# Binder design against a transcriptional regulator

Target, a transcriptional regulator: MLGEVCRQFRIANHIKLREIEGNPNIKTLSGFEMGVNLSSKHFMKYVRYALEHNLYNDLTMRIADGVSKGEVE

Starting minibinder: MTFAELKKLIKEFQNLIAKLIIKIGGKKAREYLELLDNFADITDEVIDHPETGSEEEREELAEKLRKAIEELEKLIKQ

Folding the sequences together gives this model.
């Protein structure tokens, strides 16, 4: 599940939800991480963050690992 | 098309975005950011569509999504 992969990426790098979303809607971002919503816009926020903070390879490695474990279909 | 079937198509699309991200490097990802964001807008439009929407409205959204899937598959094959 892509949201869980993004959650693990965020937690492993000690990133707060506010750093991904900015100010107000951290609850909807948490919903994406928990699989409550399937928002690709929320996913793209993690991609953007990773590019901005030199973490893109870490994120893509975790996505690839999730695919191999069937966590991303 | 049913709402459940439309959600399945959304999952397929999201998996294709993930596949592309795995394949391309950060330079390409930066180049494609706006394009990928536009594709993501299509999926969120579908997610925001209520279950009470008409079958016709769902089919229109599905067609937009199928076209976006086609474009995404082309990018993956580059």
């Amino acid at each position: 599940m892509l949201g869980e992969v993004c959650r693990q990426f965020r937690i492993a790098n000690h990133i707060k939800l506010r750093e991904i979303e900015g100010n107000p809607n951290i609850k909807t971002l948490s919903g994406f991480e928990m699989g409550v919503n399937l928002s690709s816009k929320h996913f793209m926020k993690y991609v953007r963050y990773a590019l901005e903070h030199n973490l893109y390879n870490d994120l893509t490695m975790r996505i690839a690992d999730g695919v191999s474990k069937g966590e991303v279909e | 098309m049913t709402f459940a079937e439309l959600k399945k198509l959304i999952k397929e699309f999201q998996n294709l975005i993930a596949k592309l991200i795995i394949k391309i490097g950060g330079k390409k990802a930066r180049e494609y950011l706006e394009l990928l964001d536009n594709f993501a807008d299509i999926t969120d439009e579908v997610i925001d569509h209520p279950e009470t929407g008409s079958e016709e409205e769902r089919e229109e959204l599905a067609e937009k999504l199928r076209k976006a899937i086609e474009e995404l598959e082309k990018l993956i094959k580059q």

All structures and outcomes here came from comparing computed models, not from measurements.

## The helices facing target F43, M44 and Y56

The first trial mutated the binder from A to G at position 18 and I to G at position 21. This variant was predicted to engage the target far less strongly than the starting design, which remained the running best. In helix 1, I21 had rested against target F43, V47 and Y56, while A18 made only glancing contact. The variant could not be placed reliably; the glycines may have both removed hydrophobic surface and loosened the helix.

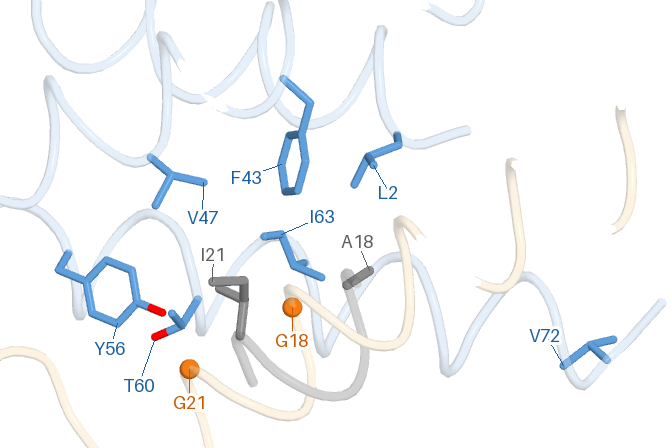
Glycines at binder positions 18 and 21, with old side chains gray, new residues orange and target residues, including F43, V47 and Y56, blue. Throughout, dashed lines are the polar contacts of just the one model drawn; some don't hold up in repeat predictions, and the text doesn't count them.

G to W at position 25 with L to I at position 33 was predicted to reduce affinity. Binder loop position 25 only grazed target Y56 either way. Position 33, in helix 2, kept target R48 but exchanged L51 for M44. Isoleucine's branching may have suited the helix less well, though either mutation could have been responsible.

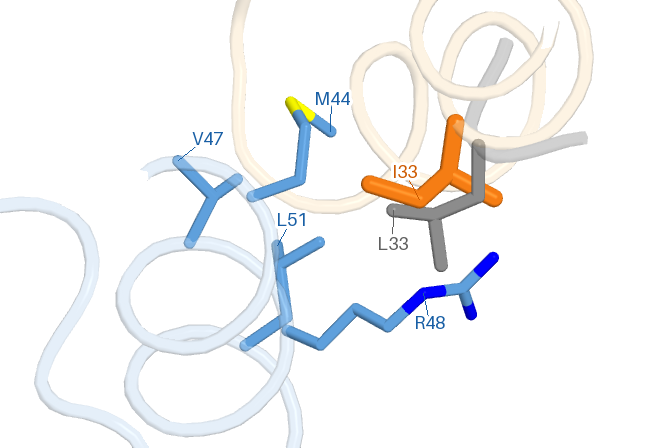
L to I at binder position 33, beside target M44, R48 and L51.

For L to R at position 36 with D to E at position 44, modelled binding worsened. Binder L36 had touched target M44, and binder D44 had hydrogen-bonded to target S39. No dependable pose emerged, so the new contacts were unknown. Putting a charge beside a hydrophobic methionine was one plausible cost.

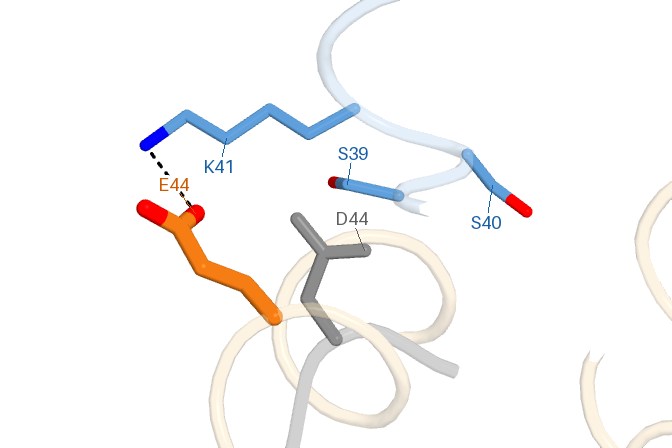
D to E at binder position 44, beside target S39, S40 and K41.

The variant with G to E at position 26 and L to W at position 33 was predicted to bind more strongly, and became the running best. Binder E26 lay against target L51 and Y56, which glycine had hardly reached, and W33 met target M44 and R48. Binder K19 gained a hydrogen bond to the target E73 backbone, while binder D37 lost its salt bridge to target R48. I33 had reached the same partners as W33, so the gain may have come from the broader ring, from E26, or from both.

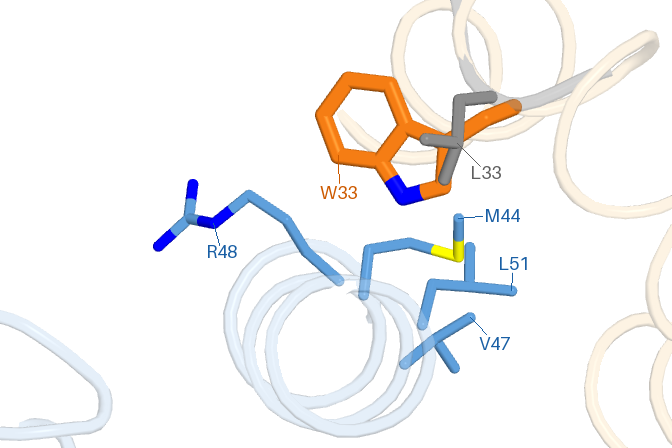
L to W at binder position 33, beside target M44, V47, R48 and L51.

## Around target K41 and its flanks

A to K at position 29 with D to H at position 41 was predicted to reduce affinity sharply. Binder A29 had nestled against target L51 and Y56, whereas lysine found no stable partner, perhaps being too long and polar for that spot. Binder H41 gave up the salt bridge to target K41 and scarcely reached it.

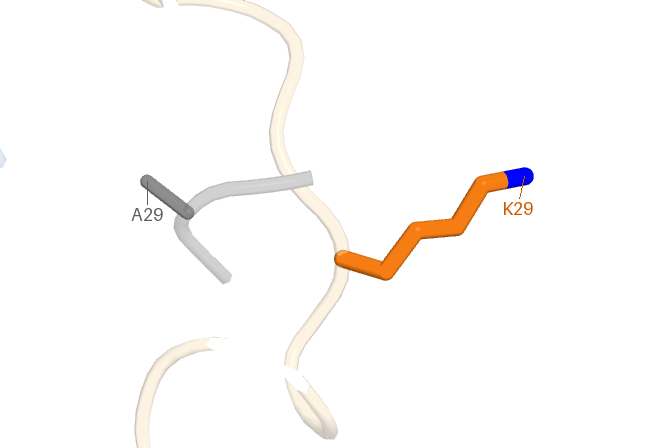
A to K at binder position 29, with the old binder laid onto the new pose.

With D to R at position 37 and D to L at position 41, computed binding worsened. Both binder aspartates had formed salt bridges with target K41. R37 only brushed target M44, and L41 touched the lysine without pairing its charge. Binder D44 took up a salt bridge to that lysine, apparently too little to compensate.

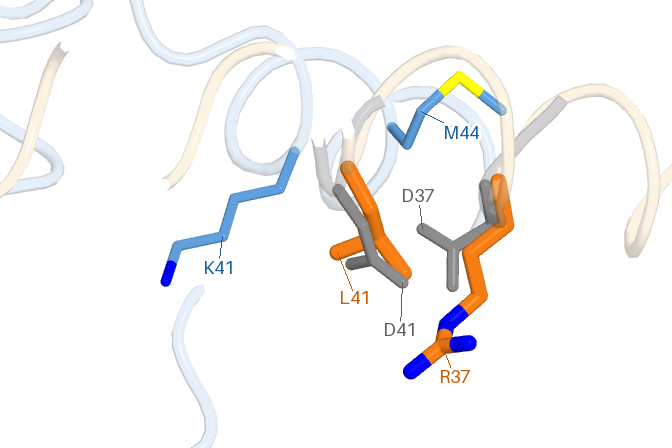
D to R at binder position 37 and D to L at position 41, near target K41 and M44.

The variant with N to L at position 15 and D to S at position 41 was expected to bind about as strongly as the running best, and was not kept. Binder L15 reached target V72 as well as E73, while S41 touched target K41 without a salt bridge. Either that bridge was dispensable or added contacts offset its loss.

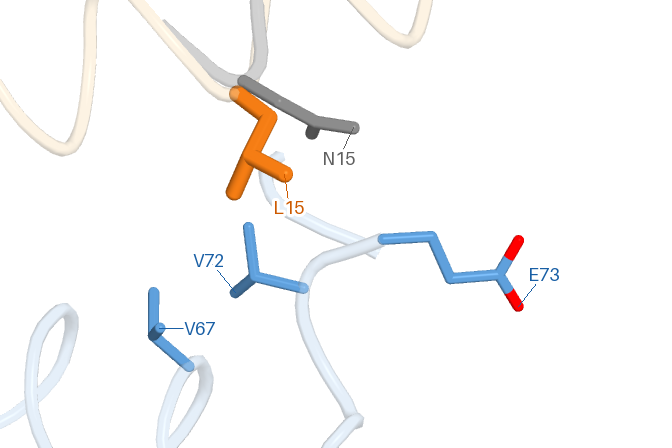
N to L at binder position 15, near target V67, V72 and E73.

I to L at position 17 with A to H at position 40 was predicted to lower affinity. Binder L17 reached target M44 in addition to F43, and H40 kept alanine's partners, target S40 and K41. However, binder F13, N15 and A18 lost contacts, suggesting that the new shapes disturbed how helix 1 sat.

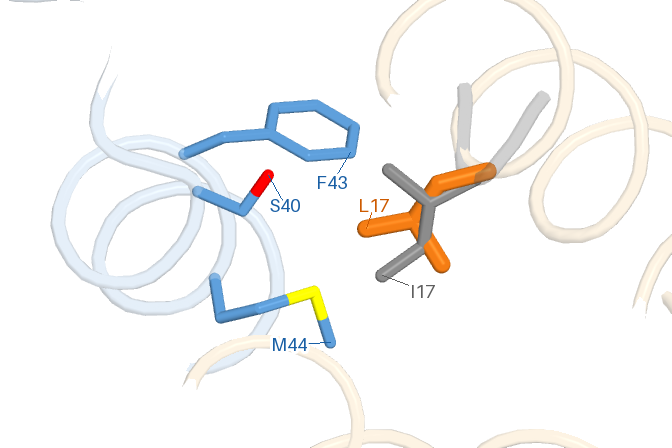
I to L at binder position 17, beside target S40, F43 and M44.

## The edges at target L38, Y56 and E73

For K to I at position 7 with E to P at position 26, modelled binding held about steady, and neither mutation was carried forward. Binder I7 settled against target L38, which lysine had only skimmed. P26 kept target Y56 but let go of L51. A small gain and loss may have cancelled.

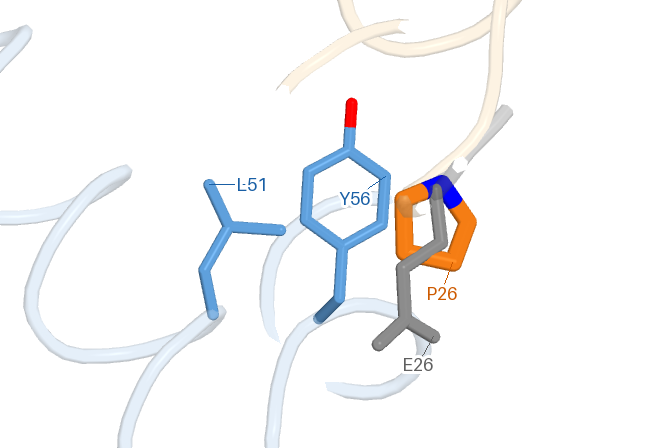
E to P at binder position 26, beside target L51 and Y56.

The variant with K to I at position 7 and N to S at position 15 engaged the target about as strongly as the running best in the prediction, and was set aside. Binder I7 again met target L38, and S15 added a hydrogen bond to the target E73 backbone. Binder I22 lost target T60, possibly offsetting those additions.

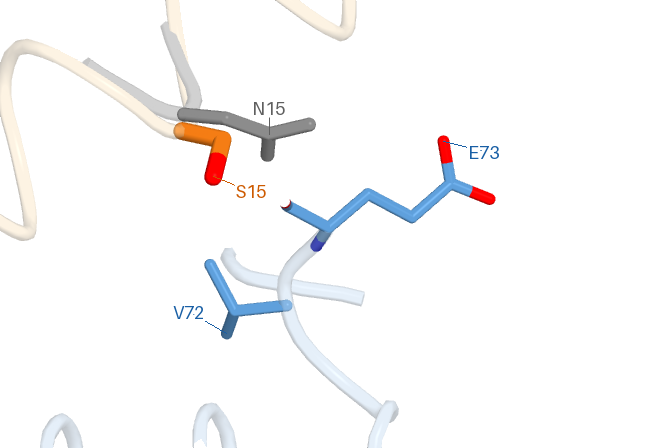
N to S at binder position 15, beside target V72 and E73.

G to W at position 25 with I to S at position 47 was predicted to reduce affinity greatly. Binder I47, in helix 2, had covered target loop residues N37, L38 and S39, whereas serine barely reached L38. Binder W25 again only grazed target Y56. Lost hydrophobic cover was the likelier cause, although the tryptophan was never tested alone.

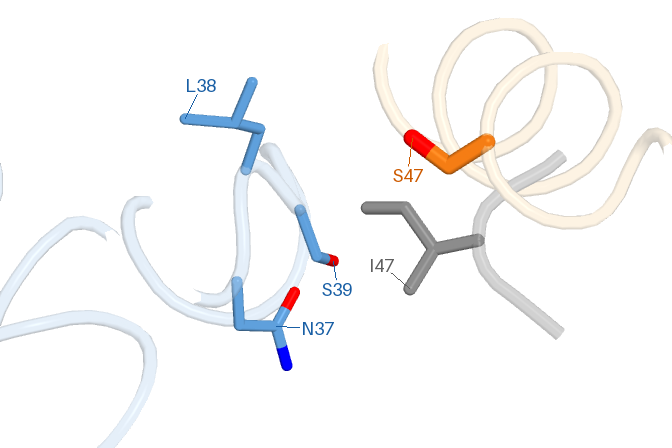
I to S at binder position 47, near target N37, L38 and S39.

## The target surface from L38 to M44

With I to W at position 17 and I to M at position 21, computed binding became far worse. Binder W17 spread from target F43 onto S40 and M44, and M21 retained isoleucine's partners. Nearby binder N15, A18 and K19 lost contacts, so the extra bulk may have nudged helix 1 out of place.

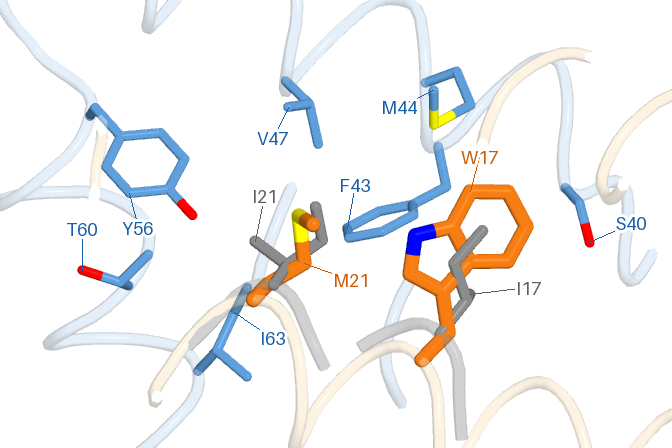
I to W at binder position 17 and I to M at position 21, near target F43, M44, V47 and Y56.

The variant with K to I at position 19 and D to L at position 41 was predicted to bind less strongly than the running best. Binder I19 lost the hydrogen bond to the target E73 backbone and found no lasting substitute. L41 again touched target K41 without a salt bridge. Losing both polar links probably contributed.

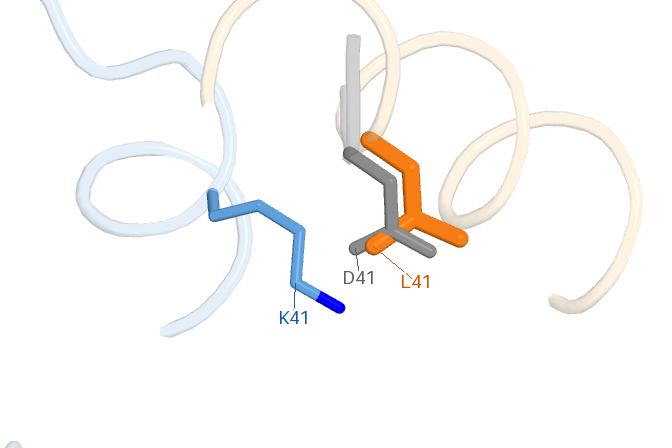
D to L at binder position 41, beside target K41.

G to N at position 25 with D to V at position 44 was predicted to roughly preserve affinity, leaving the running best unchanged. Binder N25 stayed at the fringe of target Y56. V44 still touched target K41 but lost the hydrogen bond to S39, suggesting that this bond was not essential.

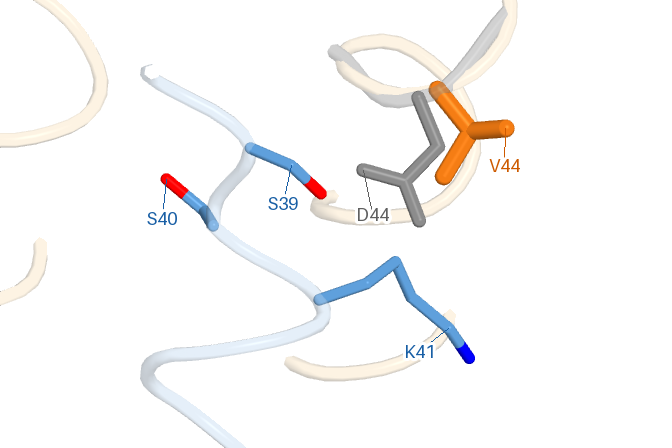
D to V at binder position 44, beside target S39, S40 and K41.

For K to R at position 11 with Q to L at position 14, modelled binding improved, and both entered the running best. Binder Q14 had touched target L2 and hydrogen-bonded to the L38 backbone. Leucine gave up that bond and fitted among target L2, F32, L38, S40 and F43, a largely hydrophobic pocket that plausibly preferred a nonpolar occupant. Binder R11 also leaned on target L38 more closely than lysine had, and may have helped.

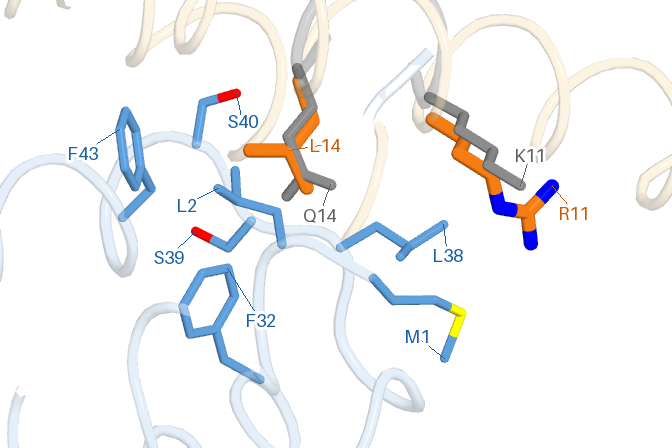
K to R at binder position 11 and Q to L at position 14, near target L2, F32, L38 and F43.

The variant with T to S at position 43 and I to L at position 47 was predicted to engage the target more strongly than the running best, and was kept. Binder S43 lost threonine's hydrogen bond to the target S40 backbone, while L47 still covered target L38 and S39. Binder D44 gained hydrogen bonds to the backbone of target S40 and K41, perhaps because the reshaped neighbors let it approach more closely.

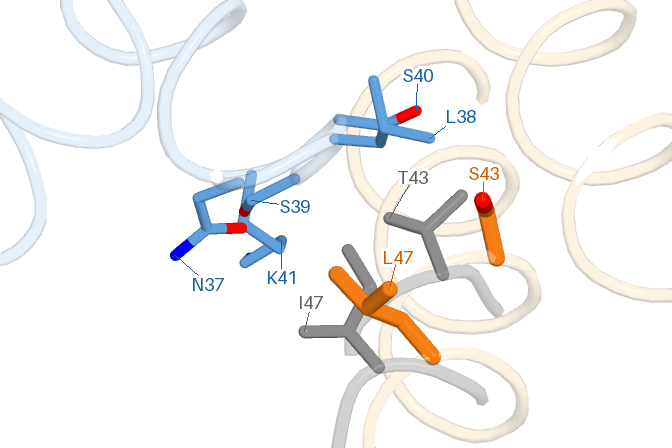
T to S at binder position 43 and I to L at position 47, beside target L38, S39, S40 and K41.

## The whole interface

The best design overall carried R11, L14, E26, W33, S43 and L47, and was predicted to bind far better than the start, with a confidently modelled interface.

Final sequence: MTFAELKKLIREFLNLIAKLIIKIGEKKAREYWELLDNFADISDEVLDHPETGSEEEREELAEKLRKAIEELEKLIKQ

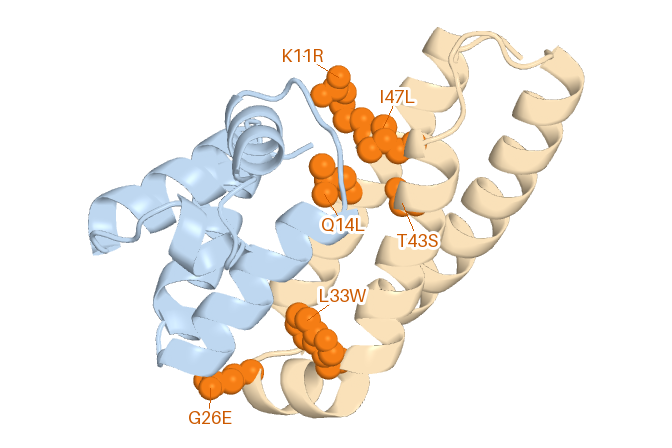
The final complex, with the target pale blue, the binder pale orange and side chains that differ from the start as orange spheres.

The predictions favored a well-fitted hydrophobic face, although paired mutations left individual contributions uncertain. On binder helix 1, that meant leucine at 14 in the pocket by target F32, and isoleucines at 17 and 21 over target F43. On helix 2, it meant a small residue at 29, a broad aromatic at 33 against target M44 and R48, and an aliphatic side chain at 47 over target L38. Binder R11 and E26 extended this face toward target L38 and Y56, respectively.

The favored designs also kept acidic residues near target K41, lysine at binder position 19 for the target E73 backbone, and a small serine at 43 beside binder D44. Binder positions 7 and 15 appeared tolerant. The predictions disfavored variants with glycines at 18 and 21, extra bulk at 17 or 40, tryptophan at 25, positive charge at 29, 36 or 37, or serine at 47.